# Fitting a minibinder to a DUF458 protein

The surface our binder covers is mostly helical, a patch of leucine, isoleucine and alanine bordered by polar and charged side chains. It belongs to a DUF458 domain-containing protein from Bacillota.

Target sequence: MIFFSPTEGQLSLEELMQTLANYVLEQPEAKYKLIIGTDSQTTAQSTHFVTAIVAHRVGKGGRFFIRHQHQRPMFSLRQKLIHETALSLETITKVQAELLAHDLLFNYDLEVHVDAGHRGATRELIRDLVGLVITSGFTAKVKPDSFAASSVADRFTR

The 87-residue minibinder meets it with its first strand, its second helix and the loops near its two ends.

Starting binder: NDIEELVDIYIGPNPDAKDEEDKDKFYFKLDILITKKGKVLVNIEAKTPEEAIKKLEELKEKYPDHEKVREIADANIKMVKLYAEAQ

In silico complex, binder last:
């Protein structure tokens, strides 16, 4: 699993964990969130998924990391939301396991953003996706509360 | 050591795919820990949606009185079905 950041370039999962550990050590008394969300853009050739990982020190700024994946073109909002949620869950569950292994699990509140509203034609789908996130042990946010991580991902889905 | 659950989920293309024809094939992996009061430890792996659903239903039968395990299984059955439709 490979991540990218503007500051540190390419990172392995272990390098990401070292960065998250160092971030806490800067202010151990602060409260931290780790927010994961995925967004996508479709061209004729592929759908490009970007998963954003945002390490946020509550009341301050944060650091972000991204993960890229390409798949066949998907034009349906339903298809894209399902795949976006699957990528977010893969990412946050792997990161959670590593946080535990690095004794960081209690420092970070873990949150998944699903970039869709709970109204309209996809309402039942969103409810099911949110249900999986919550059942898996994470806080789930949807629009309008899900904007932070998806805004980062949107910048990199070109 | 004090963990009350921990879930690791993968639903997506087969990570062992070697070429373009196989890169979109379904793969499912679910690990459930739990521990502390009522250990559990589950590992499910499937290469088709049908196999995944079968194994998740069997998990529910194995833990008929464990509400959290059953909730995780039901949610994953639903997600496997959704993902398969979205292929």
């Amino acid at each position: 699993m490979i991540f990218f950041s503007p500051t540190e370039g390419q990172l392995s999962l272990e390098e990401l964990m070292q960065t998250l550990a160092n971030y806490v050590l800067e202010q151990p008394e602060a409260k931290y969130k780790l927010i994961i969300g995925t967004d996508s853009q479709t061209t004729a050739q592929s759908t490009h998924f970007v998963t954003a990982i945002v390490a946020h020190r509550v009341g301050k700024g944060g650091r972000f990391f991204i993960r890229h994946q390409h798949q066949r073109p998907m034009f349906s909002l339903r298809q894209k939301l399902i795949h976006e949620t699957a990528l977010s869950l893969e990412t946050i569950t792997k990161v959670q396991a590593e946080l535990l292994a690095h004794d960081l699990l209690f420092n970070y509140d873990l949150e998944v953003h699903v970039d869709a509203g709970h109204r309209g034609a996809t309402r039942e789908l969103i409810r099911d996706l949110v249900g999986l996130v919550i059942t898996s042990g994470f806080t789930a946010k949807v629009k309008p509360d899900s904007f932070a991580a998806s805004s980062v991902a949107d910048r990199f889905t070109r | 050591n004090d963990i009350e659950e921990l879930v690791d989920i993968y639903i997506g293309p087969n990570p062992d795919a070697k070429d373009e024809e196989d890169k979109d094939k379904f793969y499912f992996k679910l690990d459930i820990l739990i521990t502390k009061k009522g250990k559990v430890l589950v590992n499910i792996e499937a290469k088709t949606p049908e196999e995944a659903i079968k194994k998740l239903e069997e998990l529910k039968e194995k833990y008929p009185d464990h509400e959290k395990v059953r909730e995780i299984a039901d949610a994953n059955i639903k997600m496997v079905k959704l993902y398969a439709e979205a292929q």

Every structure and binding outcome here is computed rather than measured. Each variant is made from the best design so far, the current lead, and compared with it. Substitutions are always in the binder.

## 1. L82→H

Problem: Binder L82, in the second helix, rests against target I82 and L125. Is L82→H worth making?

Solution: Probably not; binding is predicted to fall sharply, and no reliable pose emerges. In this design, a polar ring may be a poor replacement for leucine's hydrophobic contacts.

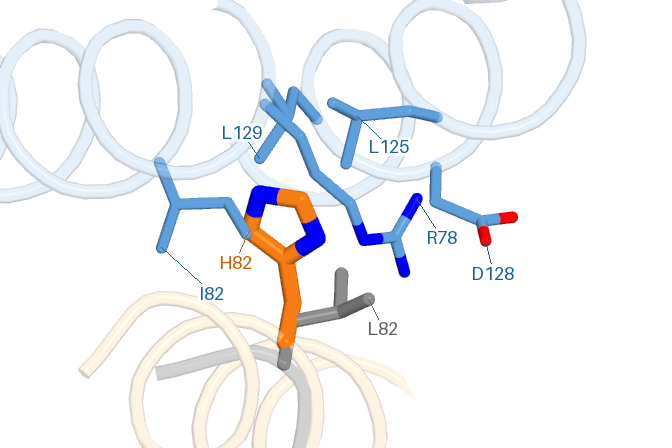
L82→H laid onto the earlier pose near target R78, I82, L125, D128 and L129, with the old side chain gray, the new one orange and target residues blue. Here and below, any dashes link polar atoms that lie close in one sampled model; the text counts only contacts that most of the models share.

## 2. I11→V

Problem: Binder I11, in the first strand, only grazes target A86. Is I11→V a good or bad idea?

Solution: Bad; predicted binding drops steeply, and the binder's placement becomes uncertain. So faint a contact does not explain why one methyl group matters this much.

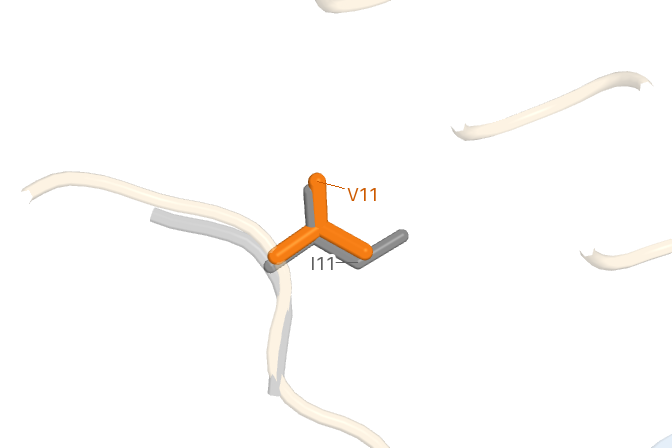
I11→V, with no target residue close enough to draw.

## 3. D19→S

Problem: Binder D19 sits in a loop without lasting target contact. Would we expect D19→S to weaken binding?

Solution: No, comparable binding is expected. Serine also stays clear of the target, which probably explains the indifference. Binder Y83 gains a hydrogen bond to target H83, but the current lead stands.

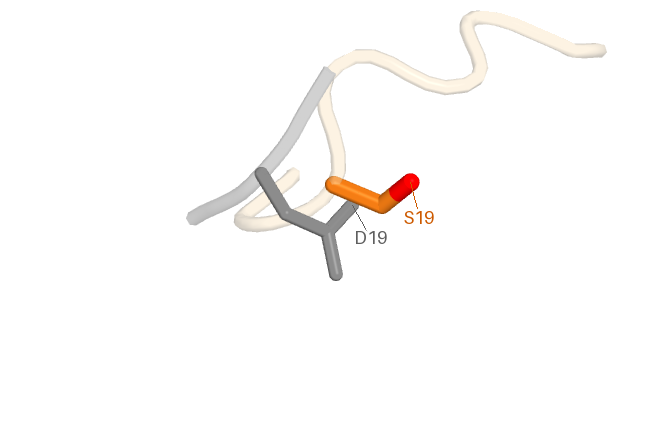
D19→S, with no target residue near enough to show.

## 4. L82→K

Problem: Return to binder L82, lying against target I82 and L125. Would L82→K pay off?

Solution: Probably not; a large loss of binding is predicted, with no dependable pose. Placing a charge against those hydrophobic neighbours is a plausible cost.

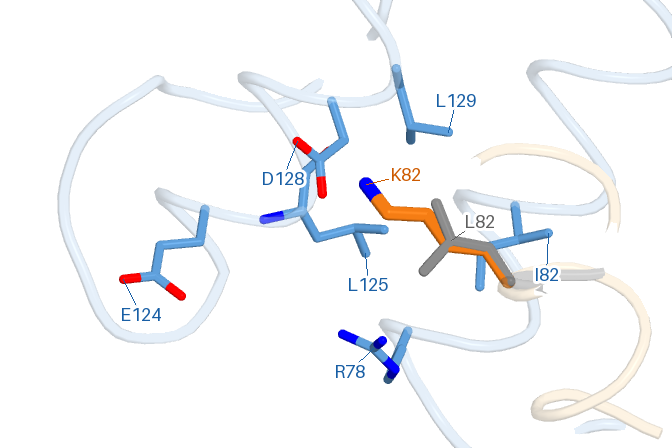
L82→K laid onto the earlier pose, with target R78, I82, E124, L125, D128 and L129.

## 5. A86→M

Problem: Binder A86, in the closing loop, touches target Q79 and I82 and makes a backbone hydrogen bond to that glutamine. Does A86→M help or hurt?

Solution: It hurts; predicted binding drops. Methionine keeps those contacts, reaches target M74 and adds a backbone hydrogen bond to target R72. Binder Y83, however, loses its packing against target H83 and A86 while gaining a hydrogen bond to the histidine. That lost packing may outweigh the gains.

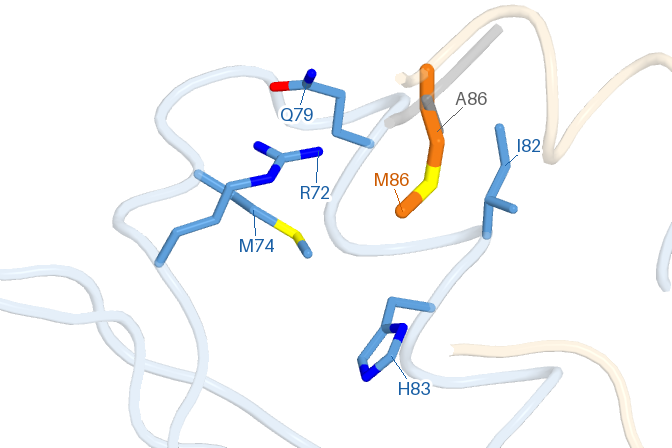
A86→M beside target R72, M74, Q79, I82 and H83.

## 6. P13→L, M79→G and L82→M

Problem: Binder P13, in the first strand, has no stable target contact. In the second helix, M79 nestles among target I82, A86, L129 and L132, while binder L82 meets target I82 and L125. Should P13→L, M79→G and L82→M together weaken binding?

Solution: Yes, much weaker binding is anticipated, and the pose is unresolved. Glycine removes a well-embedded side chain and tends to destabilize helices, making it a suspect, though the three effects cannot be separated.

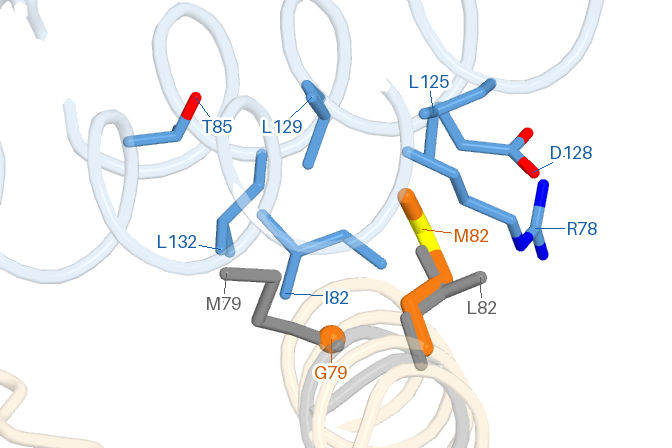
M79→G and L82→M laid onto the earlier pose, with target residues including I82, L125, L129 and L132.

## 7. I11→V, K78→S and M79→L

Problem: Binder I11 brushes target A86, binder K78 forms a salt bridge from the second helix to target D128, and binder M79 covers the hydrophobic patch. Are I11→V, K78→S and M79→L worth combining?

Solution: Probably not; predicted binding falls heavily, leaving no trustworthy pose. I11→V is damaging alone, so we cannot tell what removing the charge or branching the hydrophobic side chain adds.

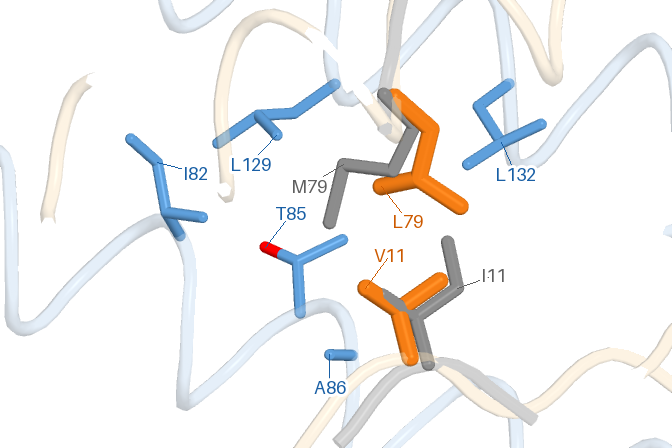
M79→L and I11→V laid onto the earlier pose, with target I82, T85, A86, L129 and L132.

## 8. Q87→D

Problem: Q87, the binder's last residue, makes a backbone hydrogen bond to target R72. Is Q87→D a good or bad idea?

Solution: Neither, really; predicted binding holds steady, and the current lead stays. The pose shifts, leaving aspartate just brushing target Q79. Hydrogen bonding to target T93 passes from binder D8 and I9 to binder V7, while binder I9 and Y10 settle against target L132 and H83, respectively. Gains and losses apparently cancel.

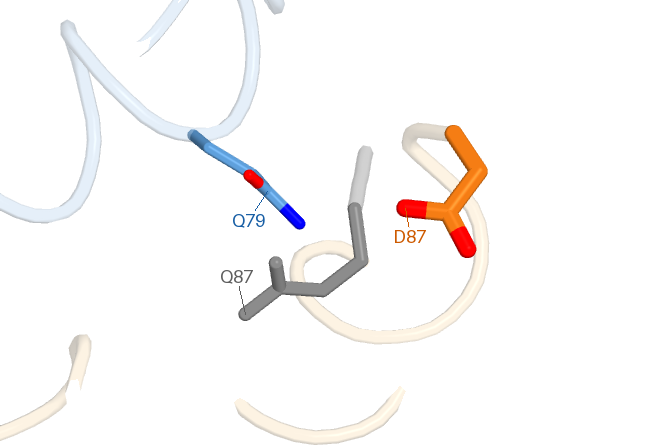
Q87→D near target Q79, with the old binder laid onto the new pose.

## 9. A75→V

Problem: Binder A75, in the second helix, lies against target L132 and T135. Would we anticipate weaker binding from A75→V?

Solution: Yes, far weaker binding is predicted, without a convincing pose. Valine may be too bulky where the helices approach closely, and its branching suits a helix less well.

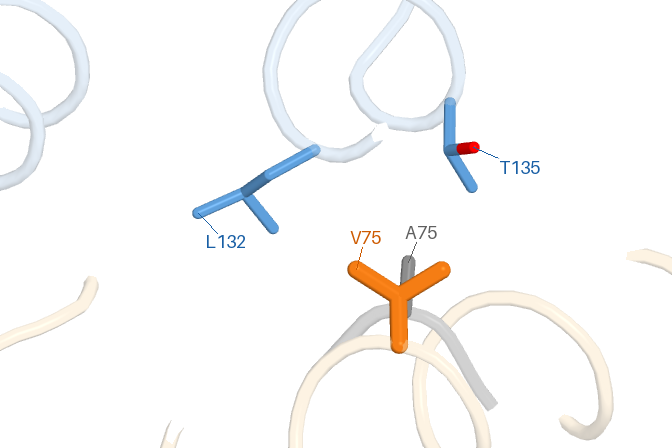
A75→V beside target L132 and T135.

## 10. E85→W

Problem: Binder E85, at the end of the second helix, forms a salt bridge with target R78. Is E85→W worthwhile?

Solution: Probably not; modelled binding falls greatly, and no clear arrangement emerges. Tryptophan cannot preserve the charge pair, and its bulk may add to the cost.

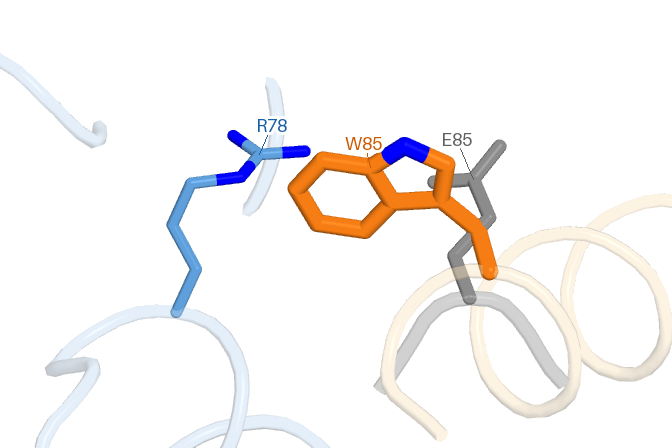
E85→W beside target R78.

## 11. Y83→K

Problem: Binder Y83, in the second helix, presses against target I82, H83 and A86. Is Y83→K a good or bad move?

Solution: Bad; predicted affinity plunges, and the pose is uncertain. A flexible, charged chain probably cannot replace the ring's broad packing surface.

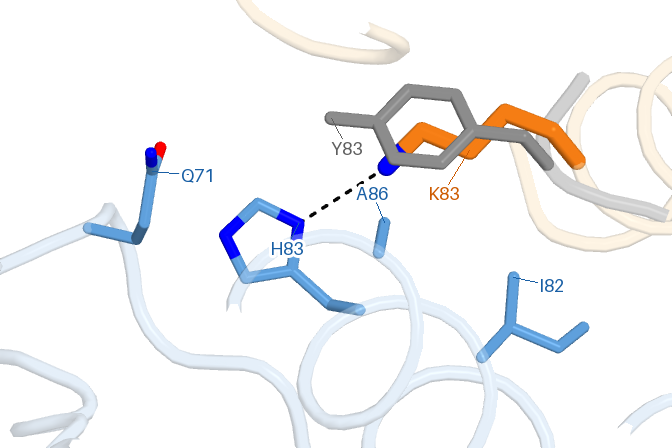
Y83→K with target Q71, I82, H83 and A86.

## 12. Y83→S

Problem: Take the same tyrosine, against target I82, H83 and A86. Should we expect Y83→S to bind less well?

Solution: Yes, much poorer binding is expected, again without a settled pose. Serine offers a hydroxyl but no ring, reinforcing the inference that the ring matters.

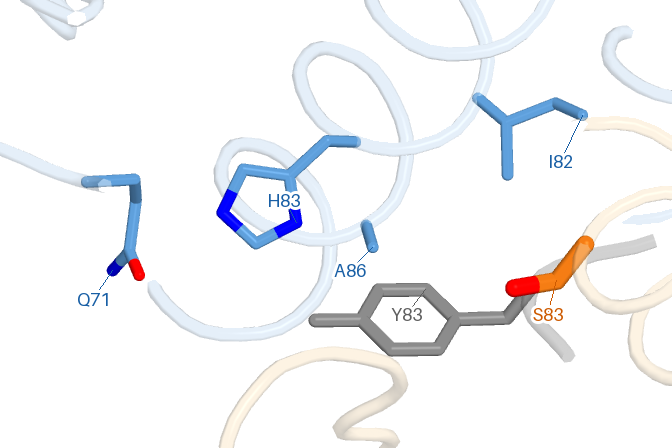
Y83→S with target Q71, I82, H83 and A86.

## 13. I72→N, N76→K and L82→Y

Problem: Along the second helix, binder I72 touches target T135, binder N76 grazes target L132, and binder L82 meets target I82 and L125. Are I72→N, N76→K and L82→Y worth trying together?

Solution: Probably not; a severe drop in binding is predicted, with no reliable placement. Lost hydrophobic contact, added charge or crowding could each contribute.

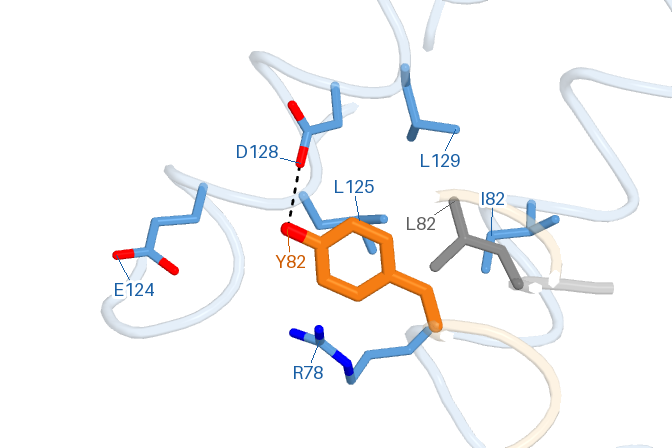
L82→Y with target R78, I82, E124, L125, D128 and L129.

## 14. E5→F, D19→S and L41→K

Problem: In the binder's loops, E5 skims target T135 and G137, while binder D19 and L41 make no lasting target contact. Are E5→F, D19→S and L41→K a good or bad idea?

Solution: Good; predicted affinity rises, and all three pass into the current lead. Phenylalanine lies against target S136 and G137, where the lack of bulky side chains may let a ring approach closely. Binder D24 gains a salt bridge to target R72, while binder D8, L82 and Y83 lose packing against target T93, I82 and H83, respectively. D19→S is neutral alone, but neither other substitution is isolated, so the gain belongs to the set.

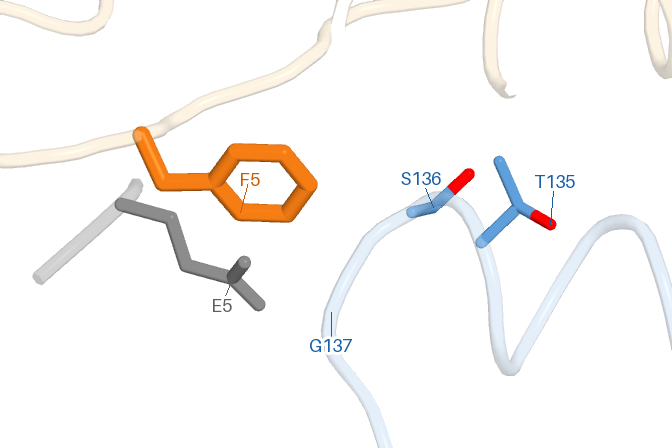
E5→F beside target T135, S136 and G137.

## 15. L82→H

Problem: In the current lead, binder L82 now rests against target D128. Would we anticipate weaker binding from L82→H here?

Solution: No, better binding is predicted, and this variant becomes the current lead. Histidine touches target L125 and D128 and hydrogen-bonds to the aspartate, although the salt bridges from binder D24 and K78 disappear.

Why does variant 1 differ? There, histidine replaces a leucine with hydrophobic partners. Here the position already faces a carboxylate, which probably rewards a hydrogen-bond donor.

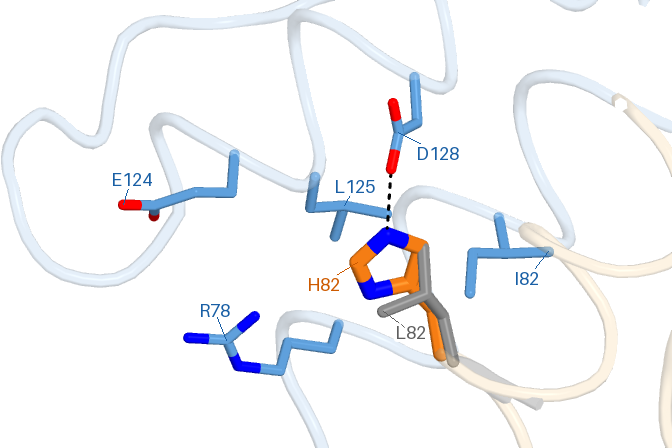
L82→H with target R78, I82, E124, L125 and D128.

## 16. Y10→A, K78→T and M79→Y

Problem: Binder Y10, in the first strand, hydrogen-bonds to target Q71 and leans on target H83. Binder K78 touches target D128, and binder M79 contacts target I82, D128, L129 and L132. Are Y10→A, K78→T and M79→Y worth it?

Solution: Probably not; binding is predicted to fall. Alanine loses hold of the target, while threonine still touches target D128. The new tyrosine keeps the hydrophobic contacts and hydrogen-bonds to the backbone of target I82.

Binder D8 gains a hydrogen bond and D24 regains its salt bridge, but binder V7, I9 and I11 lose contacts. A loosened strand may explain the decline, though no single substitution can be blamed.

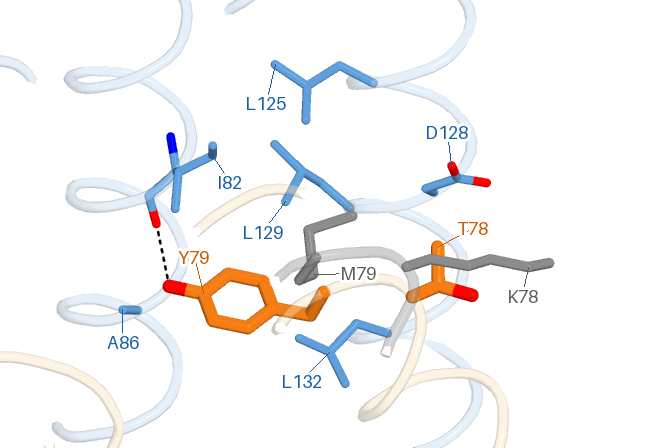
M79→Y and K78→T with target I82, A86, L125, D128, L129 and L132.

## 17. I9→A

Problem: Binder I9, in the first strand, sits against target L132. Is I9→A good or bad for binding?

Solution: Bad; predicted binding drops. Alanine only grazes target A86, and binder P13 and Y83 lose packing against target Q71 and M74, respectively. Target R72 pairs with binder D24 but also lies near the like charge of binder K23. Alanine is probably too short to anchor the strand.

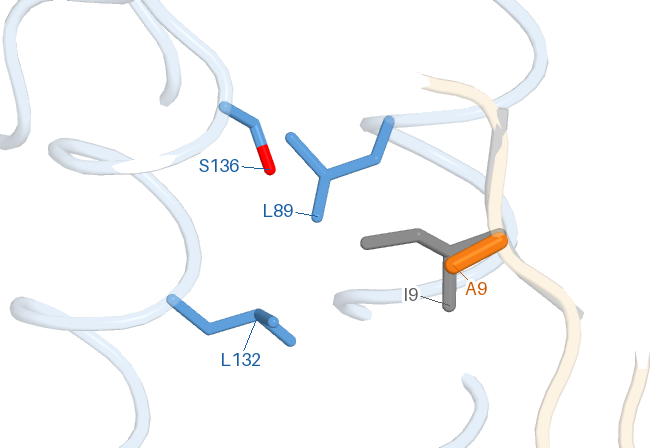
I9→A with target L89, L132 and S136.

## What the target wants

The best design overall is variant 15, carrying E5→F, D19→S, L41→K and L82→H. It is predicted to bind far better than the start, with a confidently modelled interface.

Final binder: NDIEFLVDIYIGPNPDAKSEEDKDKFYFKLDILITKKGKVKVNIEAKTPEEAIKKLEELKEKYPDHEKVREIADANIKMVKHYAEAQ

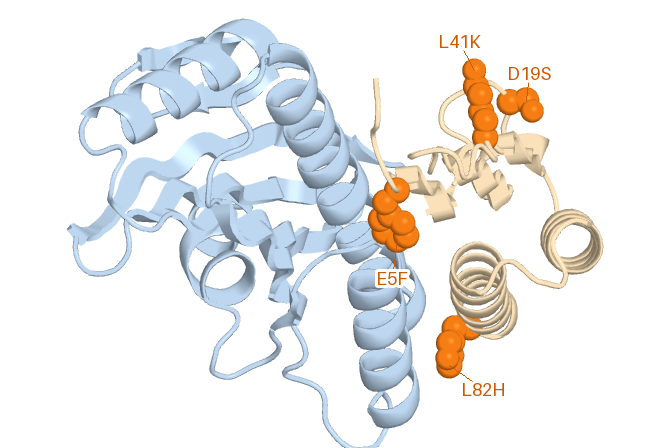
The final complex, with the target pale blue, the binder pale orange and side chains that differ from the start as orange spheres.

The predictions favor a hydrophobic centre: a small binder A75 and a larger I9 against target L132, binder M79 across target I82, L129 and L132, and an aromatic binder Y83 against target M74, Q79 and I82. Along the strand, they favor keeping binder Y10 and I11, with backbone hydrogen bonds from binder V7 and I11 to target T93 and H83, respectively.

At the edges, the favored design places binder F5 over target T135, S136 and G137, although its separate contribution is unknown. Histidine at binder position 82 is favored once that position faces target D128.

The predictions argue against enlarging binder A75 or A86, trimming binder I9 or I11, removing the ring of binder Y83, or exchanging binder E85 for tryptophan. They also favor retesting a substitution when its neighbours change, since the same histidine lowers predicted binding in one design and raises it in another.